The ANTAR domain-containing protein from Nocardiaceae posed a problem of mixed chemistry. Its largely helical site set aromatic and aliphatic side chains among charged ones, so a binder had to cover nonpolar surface without stranding charges away from water. The structures and binding effects described here were computed, not measured, and may be mistaken.

Target sequence: MTDNPAAELVTRTTIDRAVGVLIALRGCSPEDAFAELAAHSFRFDVSLVQSARSIVAAARGMDSANGVAGAAMTSAQQDWGSLLADRRDPFGHVA

Starting 91-residue minibinder: NEDEELIKELEDILKKLSNDDLDSSGTLDLFIDLFLILDEAADSGSPEFIQKLTKIIEKFMKKRKGSKVFKKYARFLELVLKLLKKKAKKK

This is the structural model for those sequences.
């Protein structure tokens, strides 16, 4: 929120991606998706940016990611892990 | 100081939210901006400072309670207040 416009853009883009993931998971408005992300951030004491990064990483099927704290990955898996797993191809790759 | 700068940023966001011509996309942008400020304040702010932010938001909501457009934002701002009050208790 400071004098670093490139970092602010990356932060904003990450939050928008997380909102998009939640819209897909919930079928809700962008405002409701953001409210869920923010409530998650406050409930688990994880920064908004970290929560956004963690849900995006979880949507990619990752257990960890660069720039994402382990606590943020854990909280995202708690709230959204089952939903993300269900949204993977239900036919799966049949091996 | 840094606390006064955050208060000014909050007040600027609330002023923009009071614009009756604000569309859904602009509203989401302002909500994101608001939460980034609150996230910084919750991380580094004293309980007294967090409570000051809470009172500013409460005053804004009371002033806007009669506005037809405020209904769109009331639920969201109530969530923000609930979360700020919870954070102030934990400090």
């Amino acid at each position: 929120m400071t004098d670093n416009p490139a970092a602010e853009l990356v932060t904003r883009t990450t939050i928008d991606r997380a909102v998009g993931v939640l819209i897909a998971l919930r079928g809700c408005s962008p405002e409701d998706a953001f409210a869920e992300l923010a409530a998650h951030s406050f409930r688990f004491d994880v920064s908004l940016v970290q929560s956004a990064r963690s849900i995006v990483a979880a949507a990619r099927g990752m257990d960890s990611a660069n720039g994402v704290a382990g606590a943020a990955m854990t909280s995202a898996q708690q709230d959204w892990g089952s939903l993300l797993a269900d949204r993977r191809d239900p036919f799966g790759h049949v091996a | 100081n840094e606390d006064e700068e955050l208060i000014k940023e909050l007040e600027d966001i609330l002023k923009k939210l009071s614009n009756d011509d604000l569309d859904s996309s602009g509203t989401l942008d302002l909500f994101i901006d608001l939460f980034l400020i609150l996230d910084e304040a919750a991380d580094s702010g004293s309980p007294e400072f967090i409570q000051k932010l809470t009172k500013i938001i409460e005053k804004f909501m009371k002033k806007r309670k009669g506005s037809k457009v405020f209904k769109k934002y009331a639920r969201f701002l109530e969530l923000v207040l609930k979360l700020l009050k919870k954070k102030a208790k934990k400090k």

Residues below belong to the binder unless assigned to the target. The starting design, which served as the first lead, met the target through helices 2 and 4.

## Round 1

The changes were L36I in helix 2 and F76L and L83I in helix 4. Leu36 had contacted target Thr11, Ile15 and Leu48; Phe76, target Phe34 and Ala35; and Leu83, target Phe42. The variant's predicted bond with the target was stronger, and it became the current lead. Ile36 traded target Leu48 for Arg12, while the other two kept their partners. Asp39 gained a hydrogen bond to the target's Val49 backbone, suggesting that the reshaped side chains let helix 2 seat better.

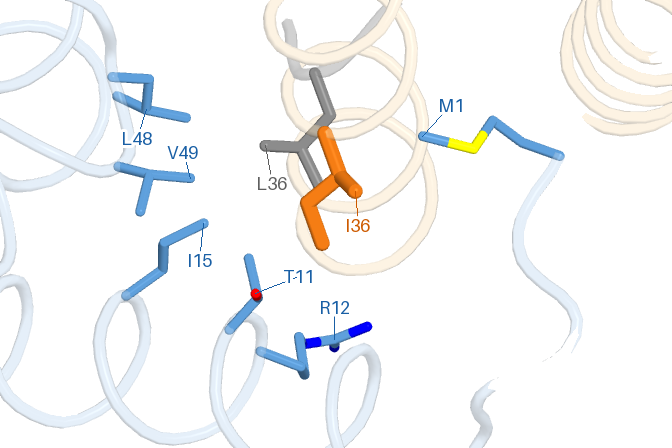
L36I beside target Thr11, Arg12, Ile15 and Leu48, with the old side chain gray, the new one orange and target residues blue. The close-ups each come from a single predicted structure, whose polar contacts are dashed; the text goes by what most predictions agree on, which may be fewer bonds.

## Round 2

E5R, F31H, L76R and K86E came together. Glu5 had no steady partner, Phe31 grazed target Phe34, Leu76 lay against target Phe34 and Ala35, and Lys86 contacted target Phe42 and Asp45. The modelled interaction lost strength, and the lead stood. Arg76 left its nonpolar patch for target Glu31, while Glu86 lost target Asp45 and a hydrogen bond to the target's Phe42 backbone. Both sets of lost contacts may have mattered.

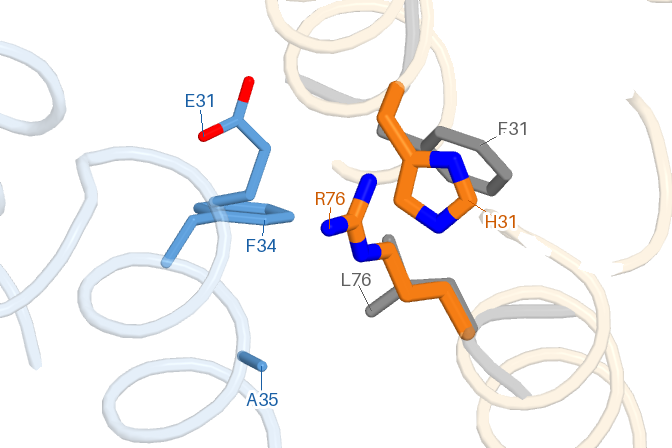
L76R and F31H near target Glu31, Phe34 and Ala35.

## Round 3

E5Y, K82F and K90N replaced the unengaged Glu5, Lys82 on target Phe42, and Lys90, a loop residue paired with target Asp45. Engagement was predicted to be impaired, so the set was dropped. Phe82 still met target Phe42, but neutral Asn90 lost the salt bridge. Hydrogen bonds from Asp39 to target Val49 and from Lys86 to target Phe42 also disappeared, plausibly outweighing any aromatic benefit.

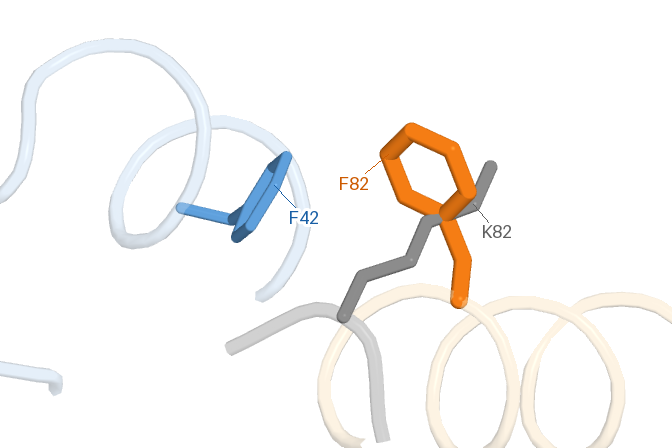
K82F beside target Phe42.

## Round 4

This round combined L28Y, E40D, I83L and K87H. Leu28 had touched target Pro30 and Phe34, while Glu40, Ile83 and Lys87 had met target Met1, Phe42 and Asp45, respectively. The changes left a weaker predicted binder and were discarded. Tyr28 hydrogen-bonded to target Asp16 but left Phe34, Leu83 only brushed target Phe42, and Asp40 and His87 had no partners. Thinner coverage of both target rings was a likely cost.

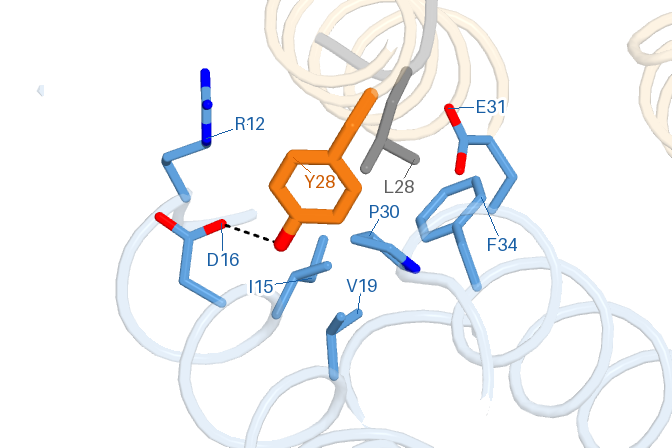
L28Y among target Asp16, Val19, Pro30 and Phe34.

## Round 5

E2Q, E5D and L6P altered helix 1, where only Glu2 of the three had grazed the target, at Met1. Computed binding stayed about where it was, and the lead was retained. None of the new residues made steady contact. Even proline was tolerated, perhaps because it lay near the start of the helix.

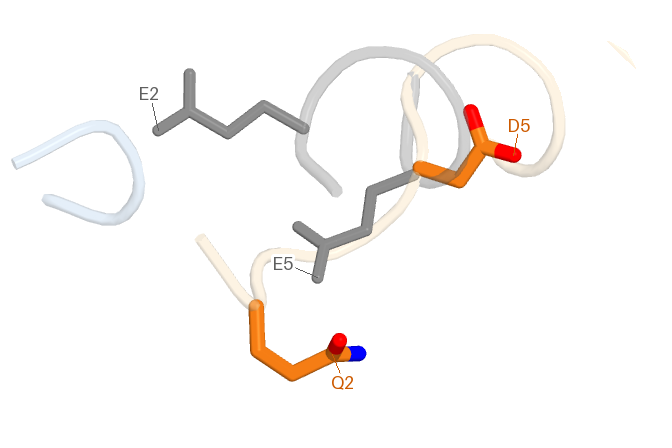
E2Q and E5D, with the old binder laid onto the new pose and no target residue close enough to draw.

## Round 6

T54I changed a helix 3 residue without target contact, and L79R replaced a helix 4 leucine touching target Ala38, Ala39 and Phe42. The predicted bond was stronger than the current lead's, and both were adopted. Arg79 contacted only target Phe42, Phe35 shifted onto that same ring, and Lys72 gained a salt bridge with target Asp32. A long cationic side chain can lie favorably along an aromatic ring, although Ile54 may also have helped from within the binder.

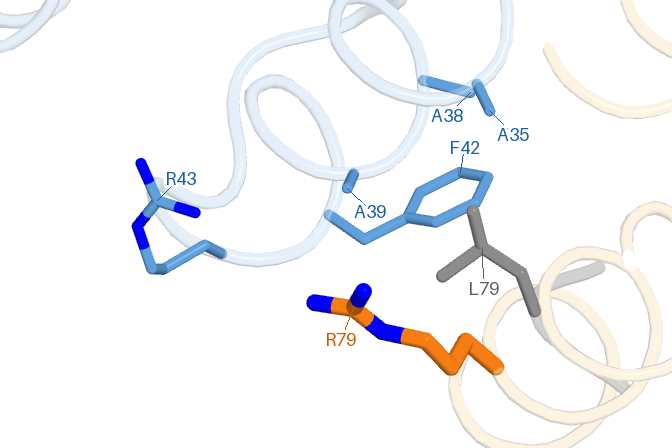
L79R near target Ala38, Ala39 and Phe42.

## Round 7

D29S, L53F and K86R were combined. Asp29 had formed a salt bridge with target Arg12; Leu53 and Lys86 had no steady partners in this lead. The modelled interaction lost much strength, and the variant was rejected. Ser29 still hydrogen-bonded to target Arg12, and Arg86 skimmed target Phe42. Asp39 lost its bond to target Val49, possibly because the bulkier Phe53 disturbed the binder's helix packing.

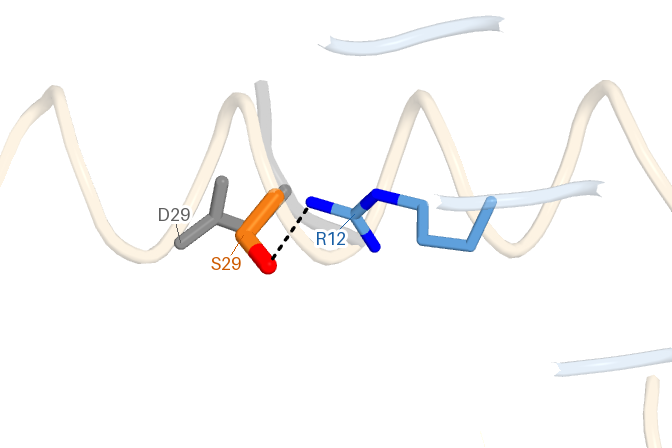
D29S beside target Arg12.

## Round 8

The changes were E9F, S24N, F31P and Y73I. Glu9 was unengaged, Ser24 hydrogen-bonded to target Glu31, and Phe31 and Tyr73 lightly touched target Phe34. Predicted engagement was severely impaired, leaving the lead in place. Asn24 lost the hydrogen bond, and Asp39 let go of target Val49. Pro31 contacted target Phe34, but a proline within helix 2 probably distorted this binding helix.

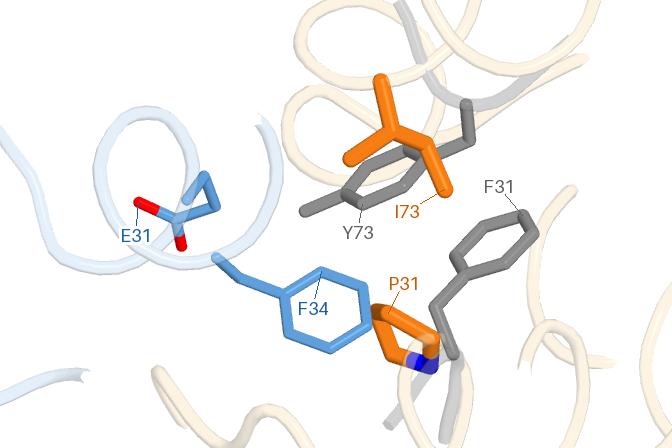
F31P and Y73I near target Glu31 and Phe34.

## Round 9

D39E, E40K and R79I were tried. Asp39 had bonded to the backbone of target Leu48 and Val49, Glu40 was free, and Arg79 lay on target Phe42. The result was a weaker predicted binder in a shifted pose, and it was not kept. Glu39 bonded only to target Leu48, suggesting that its extra methylene spoiled the geometry. Ile79 moved to target Ala35, Ala38 and Ala39, and both it and Phe35 left target Phe42.

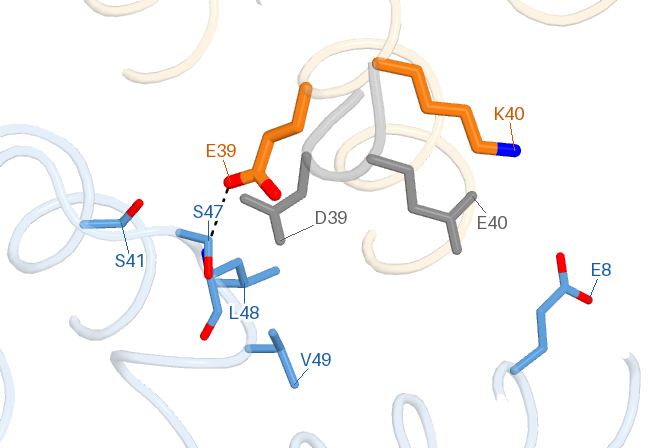
D39E and E40K near target Glu8, Ser47, Leu48 and Val49.

## Round 10

E2F, D43E and K86R, in helices 1, 2 and 4, replaced residues lacking steady target contacts. Computed binding improved, and the variant became the current lead. The longer Glu43 reached target Ser47, Arg86 paired with target Asp45, and Phe2 made no steady contact. Better coverage of this target loop was the likely benefit, although Arg86 had formed no such bridge in round 7.

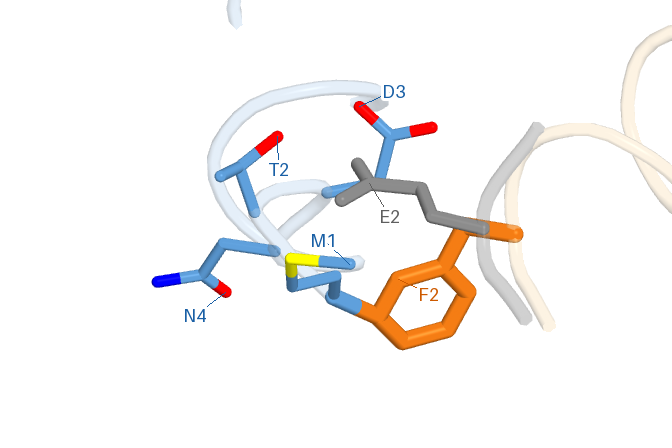
E2F near target Met1, Thr2, Asp3 and Asn4.

## Round 11

R75K and R79I changed two helix 4 arginines, the first unengaged and the second resting on target Phe42. The predicted bond was weaker, and neither change was retained. Lys75 made no steady contact. Ile79 settled on target Ala38 and Ala39, while Phe35 and Val80 also lost target Phe42. With the companion change so conservative, uncovering that ring was the likeliest cause.

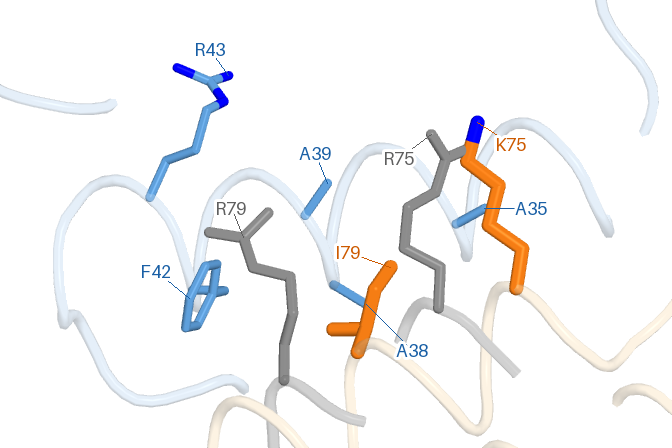
R79I and R75K near target Ala38, Ala39 and Phe42.

## Round 12

D23S, E40K and R79I replaced the unengaged loop residue Asp23, Glu40 grazing target Thr2, and Arg79 on target Phe42. The modelled interaction weakened sharply, and the lead stood. Lys40 formed a salt bridge with target Glu8, but the pose shifted, Leu28 lost target Pro30 and Glu31, and Ile79 and Phe35 again left target Phe42. The added ion pair apparently could not repay the lost packing.

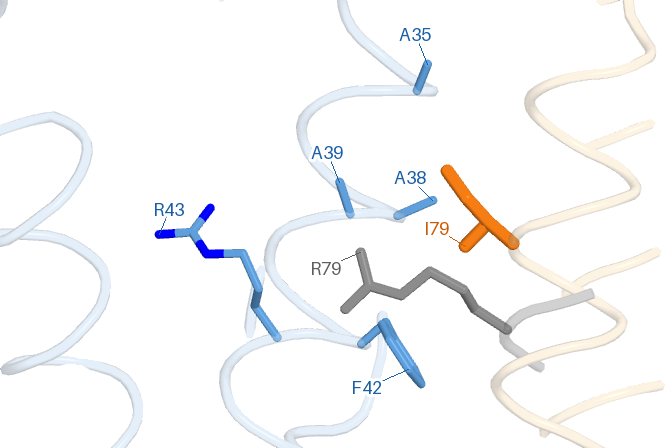
R79I near target Ala38, Ala39 and Phe42.

## Round 13

D29S, F35M, R79K and I83V came together. Asp29 had paired with target Arg12; the other three had contacted target Phe42, with Phe35 also touching target Phe34. Engagement was predicted to be enhanced, and all four were carried forward. Ser29 hydrogen-bonded to target Arg12 through both side chain and backbone. Met35 and Lys79 kept their partners, while Val83 only brushed target Phe42. Flexible methionine may have fitted better between the target's rings, though no change was isolated. Ser29 alone now seemed an unlikely explanation for round 7.

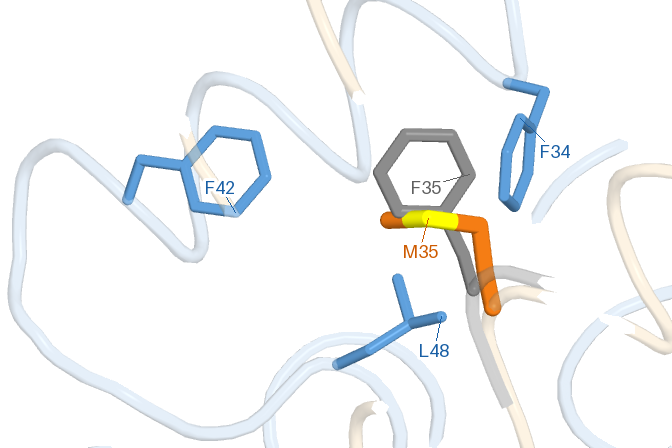
F35M among target Phe34, Phe42 and Leu48.

## Round 14

The set was I13A, M35F and D39E. Ile13 had no target contact, Met35 spanned target Phe34 and Phe42, and Asp39 held the backbone of target Leu48 and Val49. This left a much weaker predicted binder, which was discarded. Phe35 added target Ala38, but Glu39 again missed target Val49. That lost bond probably contributed, and Ala13 may have loosened the binder's core.

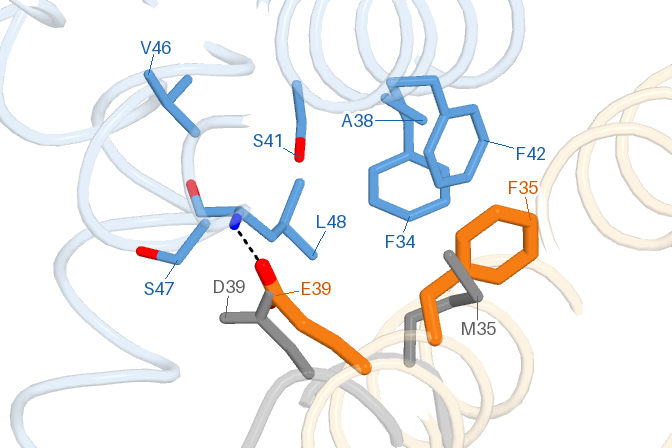
D39E and M35F near target Phe34, Ala38, Phe42 and Leu48.

## Round 15

S24K, K79I and V83I replaced Ser24, hydrogen-bonded to target Glu31, and Lys79 and Val83, both at target Phe42. Computed binding became far worse, and the lead was unchanged. Lys24 only grazed target Glu31 despite its opposite charge, and Lys72 lost target Asp32. Ile83 contacted target Phe42, but Ile79 left it for Ala39. Losing the serine's bond and the long side chain at 79 probably both contributed.

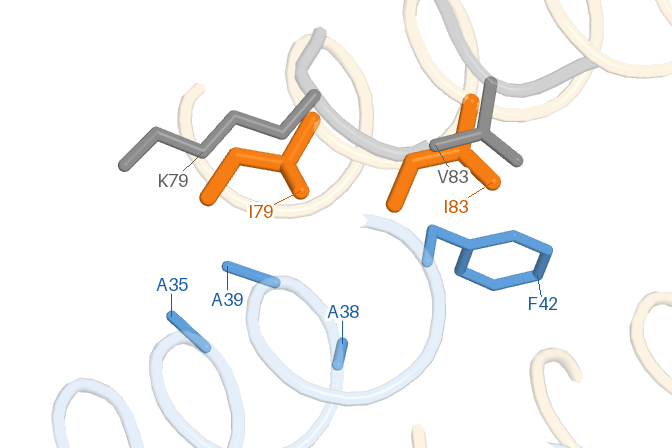
K79I and V83I near target Ala39 and Phe42, with the old binder laid onto the new pose.

## Round 16

D3M, L17A, L76I and K89E were combined. Asp3 had grazed target Met1, Leu76 contacted target Ala35 and Ala38, and Leu17 and Lys89 were unengaged. The predicted bond was far weaker, so the set was dropped. Ile76 kept both alanines and added target Phe42, and the contacts did not explain the decline. Shortening Leu17 may have destabilized the binder itself.

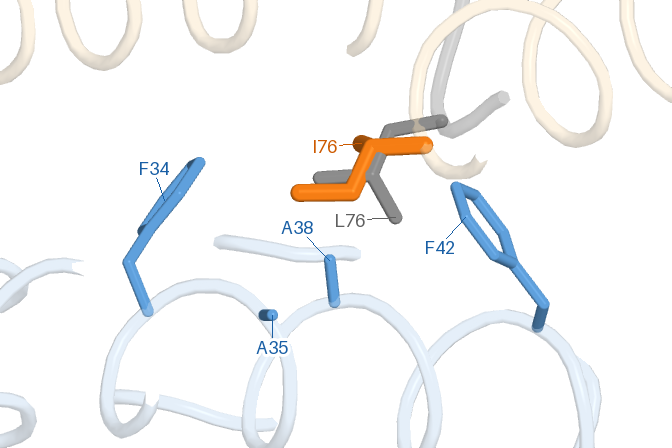
L76I near target Ala35, Ala38 and Phe42.

## Round 17

E40Q replaced a glutamate close to the like charge of target Glu8, and K89E changed an unengaged helix 4 residue. The modelled interaction roughly kept its strength, and the lead stayed. Gln40 hydrogen-bonded to target Thr2, while Glu89 found no partner. The repulsion had probably been mild, and Glu89 alone seemed unlikely to explain round 16.

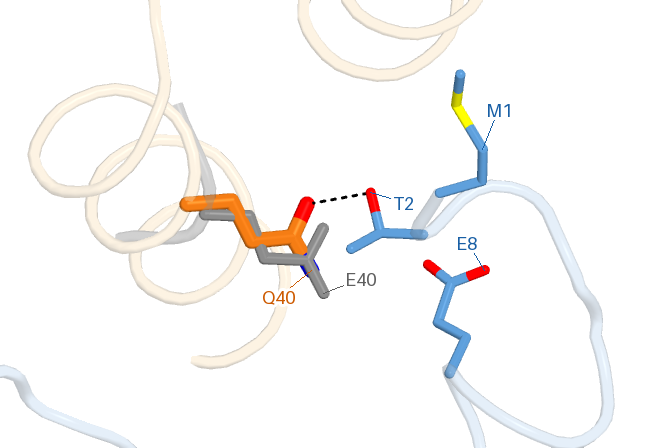
E40Q near target Met1, Thr2 and Glu8.

## Round 18

The changes were F2Y, E9R and D33N. Phe2 had touched target Asp3, Glu9 lay near target Glu8, and Asp33 paired with target Arg12. Predicted engagement was about preserved, and the variant was not adopted. Tyr2 bonded to the target's Thr2 backbone, Arg9 formed a salt bridge with target Glu8, and Asn33 kept only a hydrogen bond to target Arg12. These gains and losses may have cancelled.

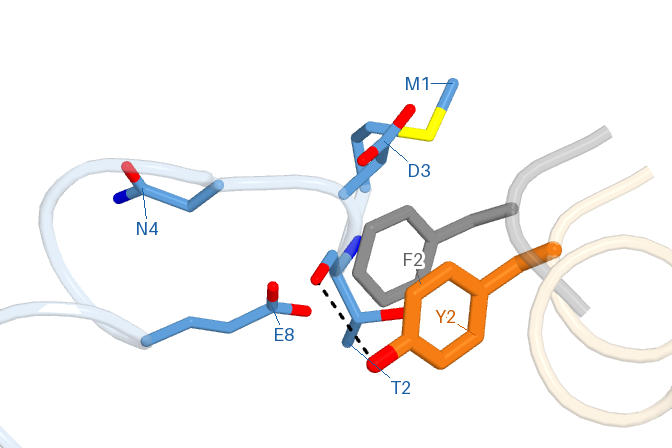
F2Y near target Thr2, Asp3 and Glu8.

## Round 19

S29D, D39G and E43L altered helix 2, where Ser29 bonded to target Arg12, Asp39 to the target's Leu48 and Val49 backbone, and Glu43 touched target Ser47. The result was a far weaker predicted binder and was rejected. Asp29 restored its salt bridge and Leu43 spread over target Asp45, Val46 and Ser47. Gly39, however, lost both hydrogen bonds, probably the main cost, and glycine may also have loosened the helix.

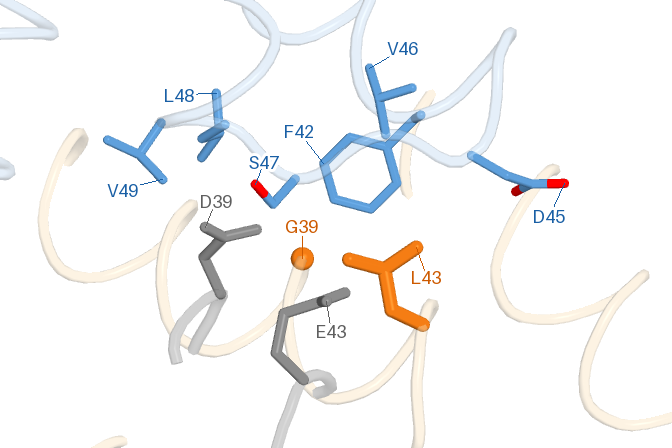
D39G and E43L near target Asp45, Ser47, Leu48 and Val49.

## The final design and the target's preferences

The round 13 variant was the best overall, with a confidently modelled interface and far better predicted binding than the start. It carried E2F, D29S, F35M, L36I, D43E, T54I, F76L, L79K, L83V and K86R.

Final sequence: NFDEELIKELEDILKKLSNDDLDSSGTLSLFIDLMIILDEAAESGSPEFIQKLIKIIEKFMKKRKGSKVFKKYARLLEKVLKVLKRKAKKK

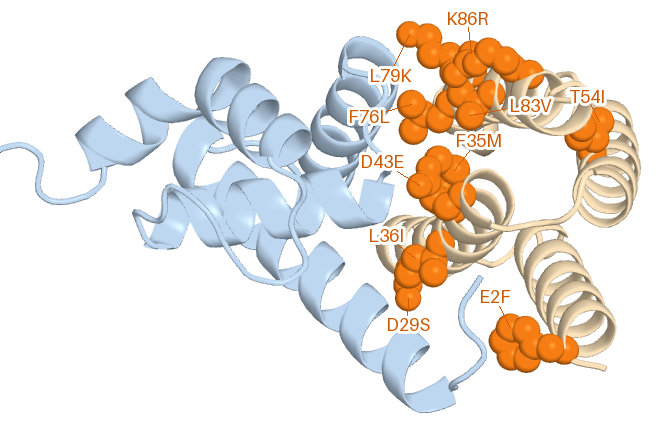
The final complex, with the target pale blue, the binder pale orange and side chains that differ from the start as orange spheres.

The predictions favored nonpolar side chains at 28, 32, 35, 36 and 76, covering target Ile15, Phe34, Ala35, Ala38 and Phe42, with methionine at 35 in the best design. They also favored a long, flexible arginine or lysine at 79, lying on target Phe42.

Among polar groups, they favored Asp39 against the target's Leu48 and Val49 backbone, Ser24 at target Glu31, and hydrogen-bonding residues at 29 and 33 for target Arg12. Lys72 and Arg86 complemented target Asp32 and Asp45, and Glu43 reached target Ser47. New polar contacts near the target's N-terminus brought no net predicted gain.

Although changes were always tested in groups, the predictions argued against lengthening or removing the side chain of Asp39, replacing Ser24, and placing isoleucine at 79 or proline within helix 2. They also suggested caution in resizing nonpolar residues away from the target, such as Ile13, Leu17 and Leu53.